# Editing a nanobody against a SiaC family protein

The target is a SiaC family regulatory phosphoprotein domain-containing protein from Bacteroidota.

Target sequence: MEKILFIEETEETPLIKLDSESGLMEISGRSLPENASSFFEPVHKWLSDYLSNPAINTTMHLKLEYFNSSSAKQIMQIILLFEQLHLKSNNVKILWFYSQTDELIESRGRELKNLVNIPFELTQF

Starting nanobody (numbered sequentially, not by an antibody scheme): DVQLQASGGGSVQAGGSLRLSCVASQNIDGLYSMGWYRQVPGSQRERVALIWEGFEFVAGSVEGRFTISRDNAKNSIYLQMNNLKPEDSAVYYCRAHYKQPYWGQGTQVTVSS

Structure prediction before any mutation:
């Protein structure tokens, strides 16, 4: 497992930055990959390895401007990995960022907050 | 309101299988999500399976053993539980979310060693 997984943002794929030493993690931008499973596979693999020896505190920043249906599946799978980590420890949280003008992203965040059993904060920017 | 009726619980030996059913009072296409939760006495309900955005998810503790599915024509979801273990013993609840959560009655699953 790399100490940091970094994938640079494109117009159609998000920035990914996962840091195993600090536990600070970010997925931001737009997610419209042609094959969401292939794009997110290294993220899932990295996070699965991270669960074996996590940092003391883990915080995932989800700041998505847009994501398509196949990306939504991948994002939920990522959130469920953090839920597994939370069951082992109480030091996990997710920050879901939304713009006040983006009712769709806010609504999706509220749906996810209702569905998952981890600290999940909606953050307006 | 969404009304949910769960069934299919029972007793089984470890390694066995059970299939739970949950029937909704309305078309499940319009619901935000549906899922299965379980609870042992003295604990909070934990989610074991979920359908969200048309995709199926299962908790890590039951991955490879439990499968959630749906039949929109019957307004139903199912939980196929294979290779059951004593720690799977619990009351299982069906849950739907549409603007607010709705819960079915529980169905007992008991797995003996």
């Amino acid at each position: 497992m790399e100490k940091i997984l970094f994938i640079e943002e494109t117009e159609e794929t998000p920035l990914i930055k996962l840091d195993s030493e600090s536990g600070l993690m970010e997925i931001s931008g737009r997610s419209l990959p042609e094959n969401a499973s292939s794009f997110f596979e290294p993220v899932h693999k990295w996070l699965s390895d991270y669960l074996s020896n996590p940092a003391i505190n883990t915080t995932m920043h989800l700041k998505l401007e847009y994501f398509n249906s196949s990306s939504a599946k991948q994002i939920m799978q990522i959130i469920l990995l953090f839920e597994q980590l939370h069951l082992k420890s109480n030091n996990v949280k997710i920050l879901w960022f939304y713009s006040q003008t983006d009712e769709l992203i806010e609504s999706r965040g509220r749906e996810l907050k209702n569905l998952v059993n981890i600290p999940f904060e909606l953050t307006q920017f | 309101d969404v009304q949910l009726q769960a069934s299919g619980g029972g007793s089984v030996q470890a390694g066995g299988s059970l299939r739970l059913s949950c029937v909704a009072s309305q078309n499940i296409d319009g619901l935000y999500s549906m899922g299965w939760y379980r609870q042992v006495p003295g604990s909070q309900r934990e989610r074991v399976a979920l359908i969200w955005e048309g995709f199926e998810f299962v908790a890590g503790s039951v991955e490879g053993r439990f499968t959630i599915s749906r039949d929109n024509a019957k307004n139903s979801i199912y939980l196929q539980m294979n290779n059951l273990k004593p720690e799977d013993s619990a009351v299982y609840y069906c849950r739907a979310h549409y603007k607010q959560p709705y819960w079915g009655q529980g169905t007992q699953v008991t797995v003996s060693s």

All structures and binding changes described here are computed predictions that no measurement has confirmed.

## The CDR2 hydrophobic patch and its neighbours

Trial 1 makes Phe55→Trp and Phe57→Leu in the nanobody and gives a far poorer predicted binder. Phe57 lies across the target's Lys73, Met76, Gln77 and Leu80, whereas leucine finds no lasting contact. Trp55 keeps the target's Lys73 but loses Ser69. Losing the broad ring at 57 is a plausible cause, though the edits are not separated.

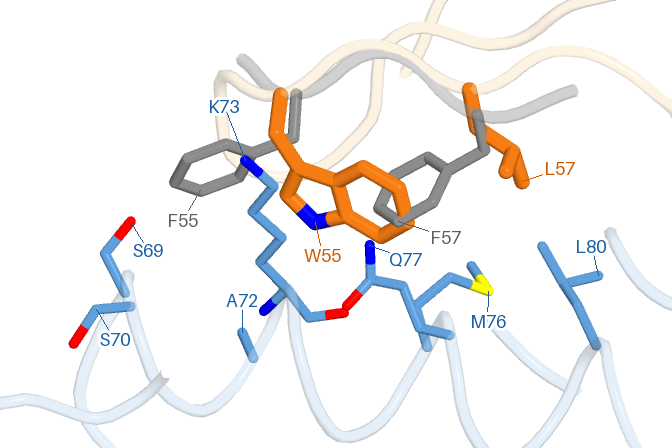
Phe55→Trp and Phe57→Leu near target Ser69, Lys73, Met76 and Leu80, with old side chains gray, new ones orange and target residues blue. These views use one predicted model apiece and draw its polar contacts as dashes; the text follows the consensus of the predictions, so the two can differ.

Trial 2 pairs Leu50→Asp with Phe57→Tyr, and the predicted binder is again much poorer. The variant cannot be placed reliably on the target. Leu50 normally rests against the target's Met76 and Leu115, so a charge beside these greasy side chains may be costly.

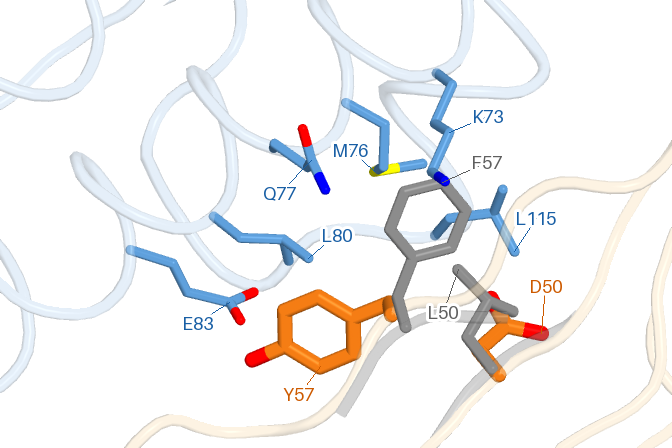
Leu50→Asp and Phe57→Tyr, overlaid on the earlier pose, near target Met76, Leu80 and Leu115.

In trial 3, Ser33→Arg and Phe55→Leu also yield a far poorer predicted binder, with no dependable binding geometry. Arginine may crowd the spot where the small CDR1 serine meets the target's Leu115, and leucine lacks the flat face that Phe55 offers target Ser69 and Lys73. The starting nanobody remains the working design.

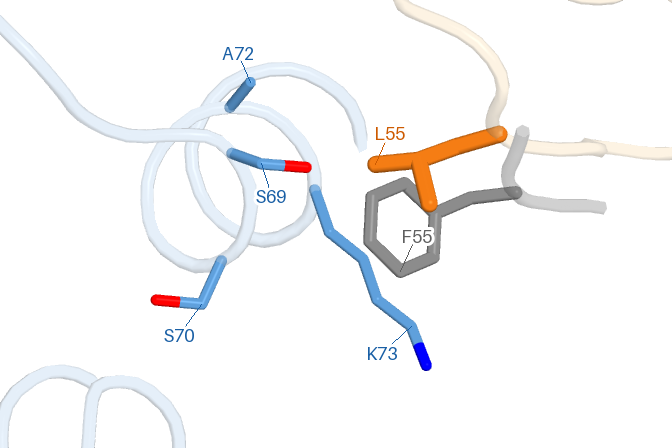
Phe55→Leu beside target Ser69, Ser70, Ala72 and Lys73.

## CDR1 and the target's Glu111

Trial 4, Tyr32→Met, produces a better predicted binder and becomes the working design. Tyrosine only grazes the target's Glu111, while methionine settles against both Ser107 and Glu111. The neighbouring Ser33 now hydrogen bonds to that glutamate through its backbone and side chain. The nanobody's Glu53 is no longer close to Glu111's like charge, although Trp52 loses touch with target Leu115. Replacing the bulky ring seems to let CDR1 sit more snugly.

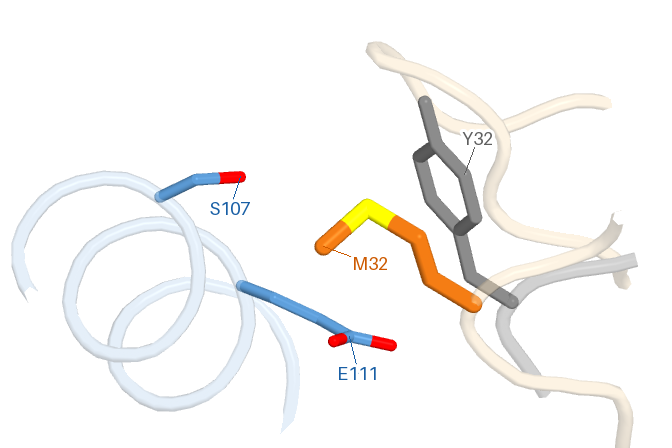
Tyr32→Met beside target Ser107 and Glu111.

Trial 5 introduces Ser33→Gly and Glu53→Gly, making a much poorer predicted binder. Position 33 loses its hydrogen bonds to the target's Glu111, and position 53, in CDR2, loses its contact with target Ala72 and its salt bridge to Arg108. Trp52 regains target Leu115, but that apparently cannot offset the lost polar contacts and the looseness glycines bring.

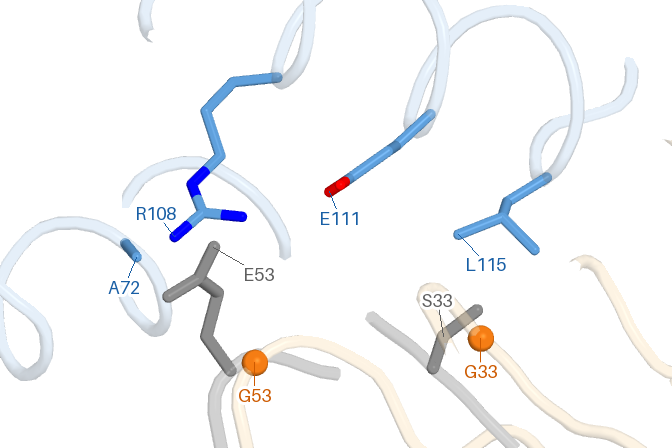
Ser33→Gly and Glu53→Gly near target Ala72, Arg108, Glu111 and Leu115.

Trial 6 combines Met32→Lys, Ser33→Asn, Leu50→Asp and Arg95→His. The result is a far poorer predicted binder with no trustworthy placement. The edits disturb the residues facing the target's Ser107, Glu111, Asn114 and Leu115 together, so none can be singled out.

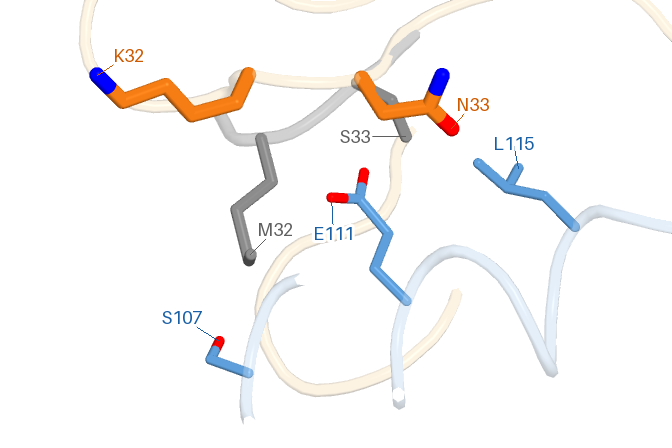
Met32→Lys and Ser33→Asn, overlaid on the earlier pose, near target Ser107, Glu111 and Leu115.

## Along CDR2

With Glu56→Pro and Val58→Tyr, trial 7 is a better predicted binder, and both edits join the working design. Neither position holds a contact with the target before or after, so the contacts do not explain the gain. Since they flank Phe57, they might steady the loop that presents it.

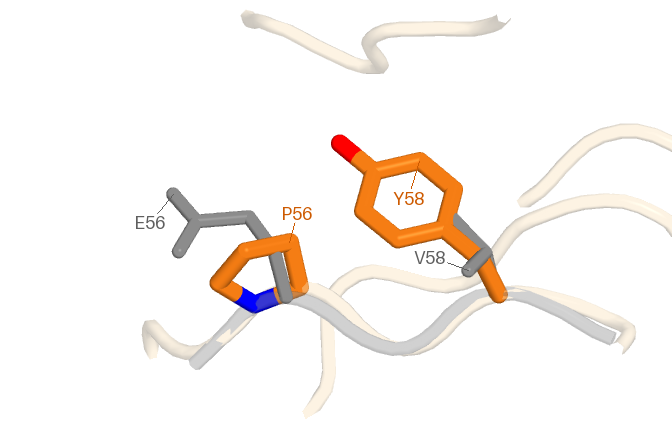
Glu56→Pro and Val58→Tyr, with no target residue near enough to draw.

Trial 8 tries Met32→Arg, Trp52→Val, Phe57→Leu and Arg95→Asn, and comes out a much poorer predicted binder whose position on the target is uncertain. Trp52 normally covers the target's Ala72, Met76, Leu112 and Leu115 and hydrogen bonds to Glu111. Valine can neither fill that space nor supply the bond. Shrinking it along with Phe57 probably hollows out the hydrophobic core, though the other edits may contribute.

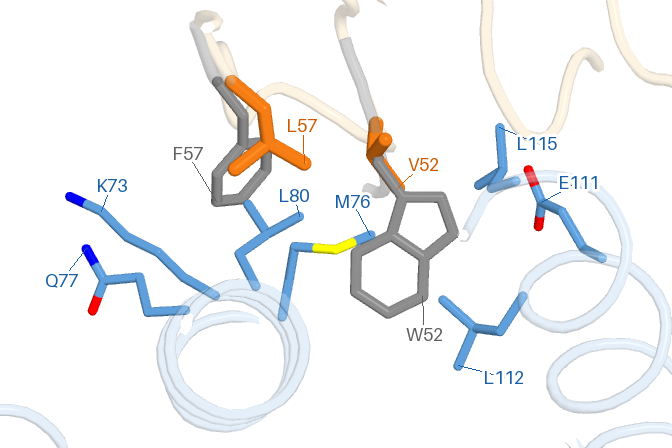
Trp52→Val and Phe57→Leu, overlaid on the earlier pose, near target Met76, Leu80, Leu112 and Leu115.

## CDR3 and the interface rim

Trial 9 brings Glu53→Ser, Phe57→Tyr, His97→Thr and Pro101→Trp, for a far poorer predicted binder. Ser53 reduces the salt bridge with the target's Arg108 to a hydrogen bond, Thr97 drops histidine's contacts with target Glu111 and Asn114, and Ser33 lets go of Glu111. New hydrogen bonds from Trp101 and Arg95 to the target's Asn114 do not make up the difference. Tyr57 keeps the phenylalanine's contacts, making it a less obvious suspect.

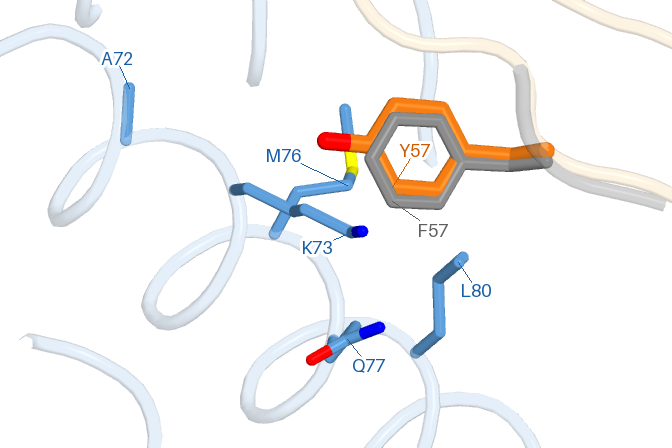
Phe57→Tyr near target Lys73, Met76, Gln77 and Leu80.

Pro101→Met alone, in trial 10, gives a poorer predicted binder. Proline brushes the target's Asn114, and methionine only skims Asn114 and Leu115. Such faint contacts say little about the cause, but a long, flexible side chain may sacrifice loop rigidity without gaining real packing.

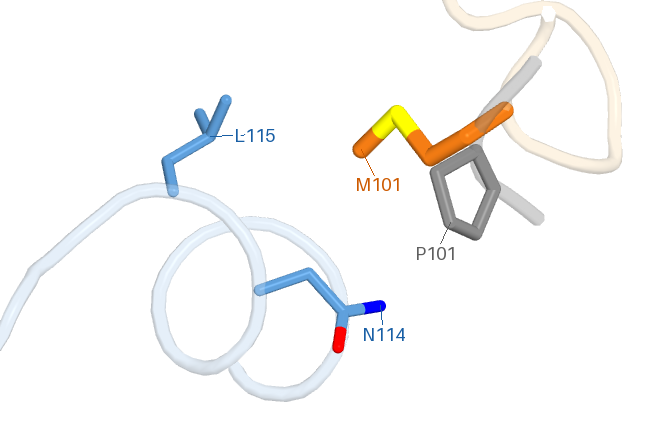
Pro101→Met near target Asn114 and Leu115.

Trial 11, Glu53→Asp, is about as good a predicted binder as the working design and is not kept. The shorter acid still touches the target's Ala72 and pairs with Arg108, suggesting that exact length matters little while the charge can reach.

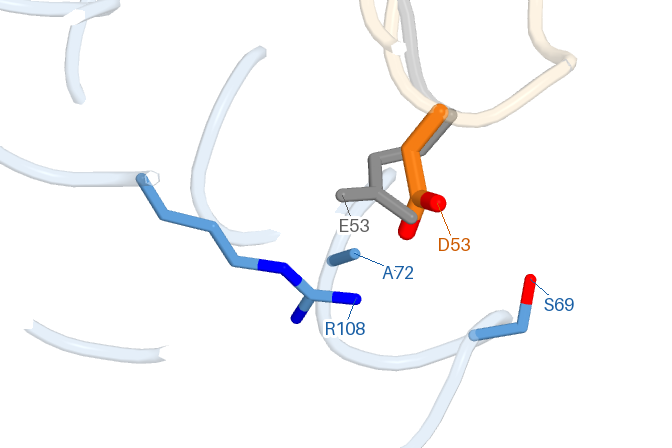
Glu53→Asp near target Ser69, Ala72 and Arg108.

Ile28→Thr in trial 12 also leaves predicted binding essentially unchanged and is set aside. This CDR1 position stays off the target with either side chain. Trp52 picks up some packing against the target's Glu111, without evident benefit.

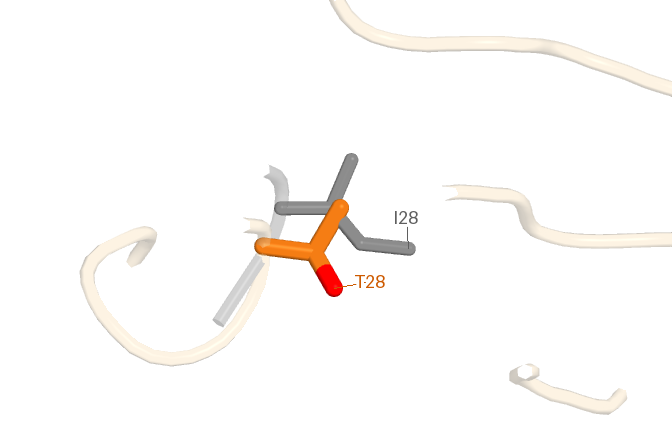
Ile28→Thr, with no target residue within drawing range.

Trial 13 makes Met32→Ala, His97→Met, Tyr98→Lys and Pro101→Val. It is a better predicted binder, and all four edits enter the working design. Met97 keeps histidine's contacts with the target's Glu111 and Asn114 and extends to the hydrophobic Leu115, while Arg95 gains a hydrogen bond to Asn114. These are plausible sources of the gain, though no edit is isolated.

Ala32 retains target Glu111 but not Ser107, Lys98 stays off the target, and Val101 grazes Asn114. The design improves even though Ser33 loses its bonds to the target's Glu111 and Glu53 again sits near that like charge.

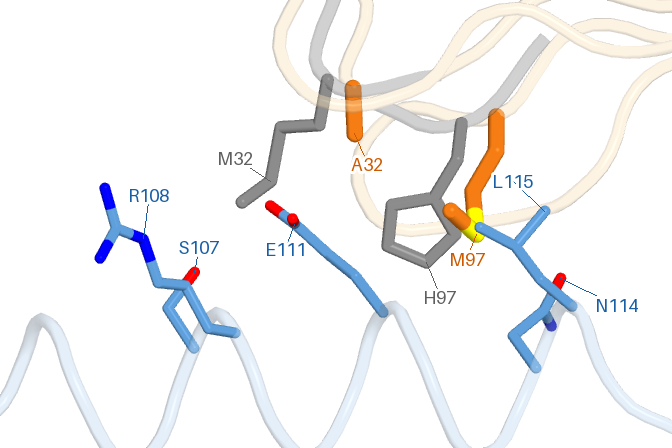
Met32→Ala and His97→Met near target Ser107, Glu111, Asn114 and Leu115.

## The aromatic residues and their polar surroundings

Trial 14 changes only Phe57→Pro and yields a far poorer predicted binder. The ring's spread across the target's Lys73, Met76, Gln77 and Leu80 shrinks to a glancing touch on Leu80. Phe55 shifts onto target Met76 and away from Ser69 and Ser70, and Ser33 leaves Leu115. Proline probably both removes a key surface and distorts the loop.

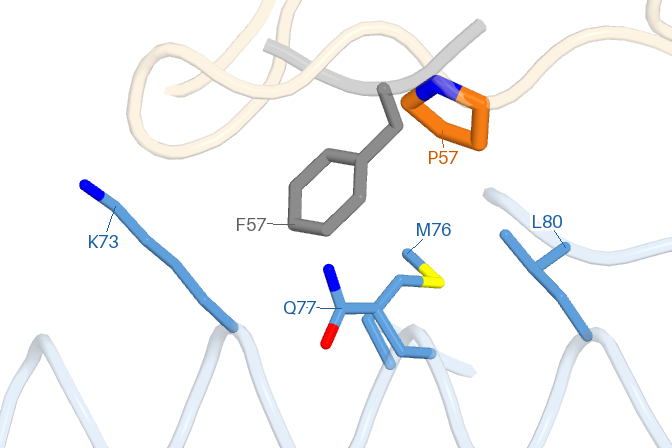
Phe57→Pro near target Lys73, Met76, Gln77 and Leu80.

In trial 15, Ala32→Ile, Ser33→Ala, Phe55→Tyr and Arg95→Glu add up to a much poorer predicted binder. Ile32 and Ala33 preserve the contacts with the target's Glu111 and Leu115, while Tyr55 holds Lys73 but loses Ser69 and Ser70. Glu95 forfeits arginine's hydrogen bonds to target Asn114, which Met97 also stops touching. Glutamate cannot donate hydrogen bonds as arginine does, so the reversal at 95 is a likely contributor.

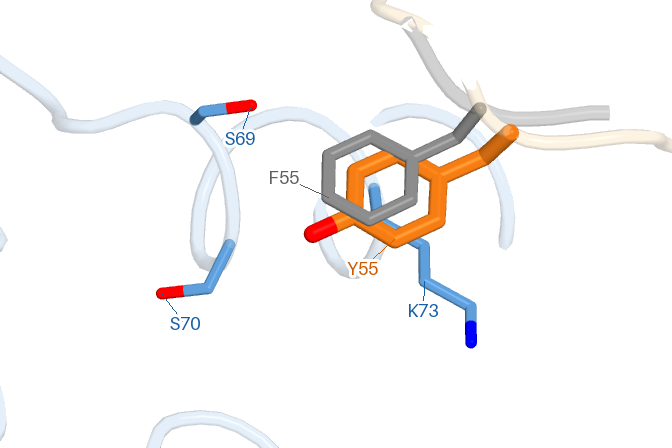
Phe55→Tyr near target Ser69, Ser70 and Lys73.

Trial 16, with Glu53→Gln, Arg95→Glu, Met97→Ile and Val101→Ile, is a poorer predicted binder. Gln53 escapes the like charge of the target's Glu111 but trades the Arg108 salt bridge for a hydrogen bond. Glu95 again loses the bonds to target Asn114, and Ile97 no longer reaches Glu111. Ile101 sits more firmly against Asn114, seemingly too small a return.

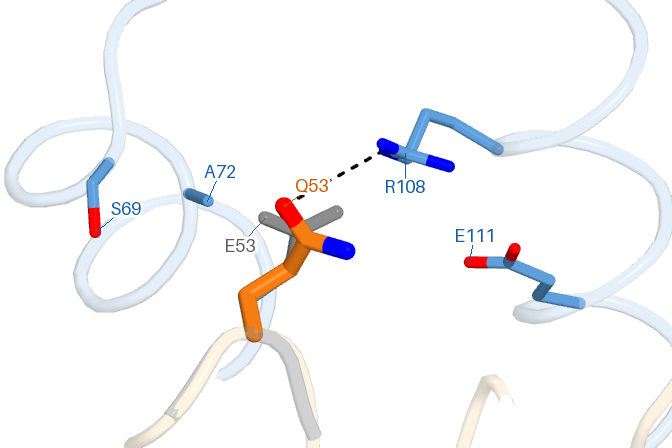
Glu53→Gln near target Ala72, Arg108 and Glu111.

Trial 17 applies Leu50→Asn, Trp52→Asp, Phe55→Leu and Arg95→His, giving a far poorer predicted binder that cannot be positioned with confidence. Aspartate at 52 would put a charge where the indole covers the target's Met76, Leu112 and Leu115, close to the acidic Glu111. That looks unfavourable, but the other edits may share the blame.

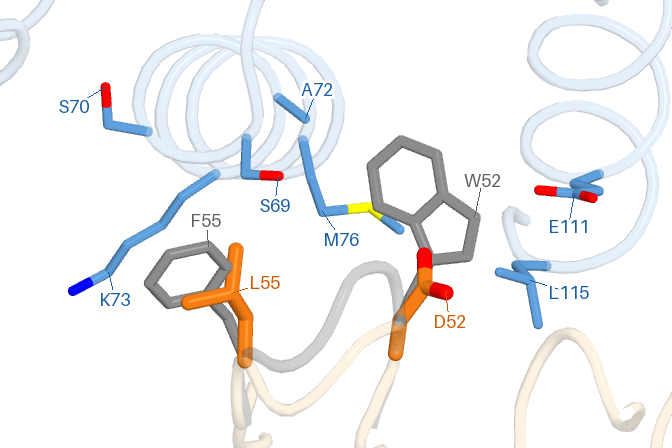
Trp52→Asp and Phe55→Leu, overlaid on the earlier pose, near target Lys73, Met76, Glu111 and Leu115.

Trial 18 tests Phe55→Tyr by itself, and the predicted binder is neither better nor poorer, so the edit is not adopted. Tyrosine keeps the contacts with the target's Ser69, Ser70 and Lys73, and Glu53 gains a hydrogen bond to Ser69. This suggests that the drop in trial 15 came from the other edits or from their combination with this one.

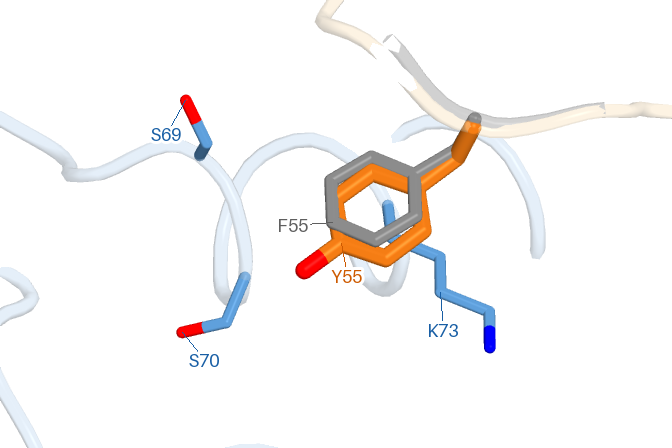
Phe55→Tyr as a single edit, beside target Ser69, Ser70 and Lys73.

## What this target wants

The best design is that of trial 13, a far better predicted binder than the start, with a confidently modelled interface. It carries Tyr32→Ala, Glu56→Pro, Val58→Tyr, His97→Met, Tyr98→Lys and Pro101→Val.

Final nanobody: DVQLQASGGGSVQAGGSLRLSCVASQNIDGLASMGWYRQVPGSQRERVALIWEGFPFYAGSVEGRFTISRDNAKNSIYLQMNNLKPEDSAVYYCRAMKKQVYWGQGTQVTVSS

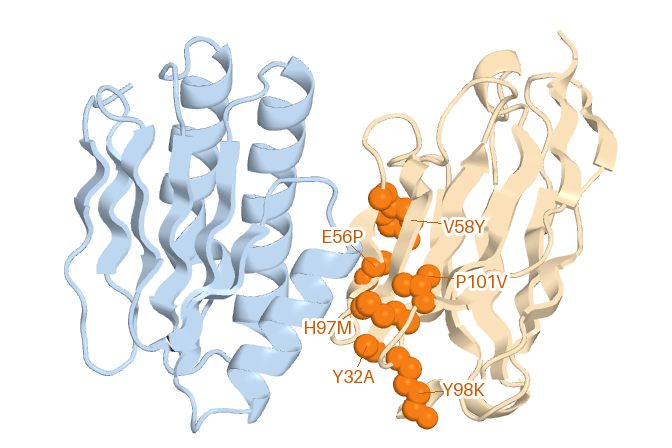
The final complex, with the target pale blue, the nanobody pale orange and side chains that differ from the start as orange spheres.

The predictions favor an aromatic CDR2 against the target's helices. Trp52 covers target Ala72, Met76, Leu112 and Leu115, and Phe57 spans Lys73, Met76, Gln77 and Leu80. Position 55 accepts phenylalanine or tyrosine over target Ser69, Ser70 and Lys73.

Around that core, they favor glutamate or aspartate at 53 for the target's Arg108, arginine at 95 for Asn114, and methionine at 97 for Glu111, Asn114 and Leu115. The best designs have methionine or alanine at 32 and a small serine at 33. Framework Arg47, never edited, forms a salt bridge with target Glu83 and a hydrogen bond to the backbone of Leu115. Pro56 and Tyr58 are favored as a pair despite lying off the target.

The clearest edits to avoid are proline at 57 and, less severely, methionine in place of Pro101. Shrinking the aromatics, placing charged or polar residues at 50 or 52, removing the acid at 53 and replacing Arg95 all accompany poorer predicted binding too, although only ever in combination with other edits.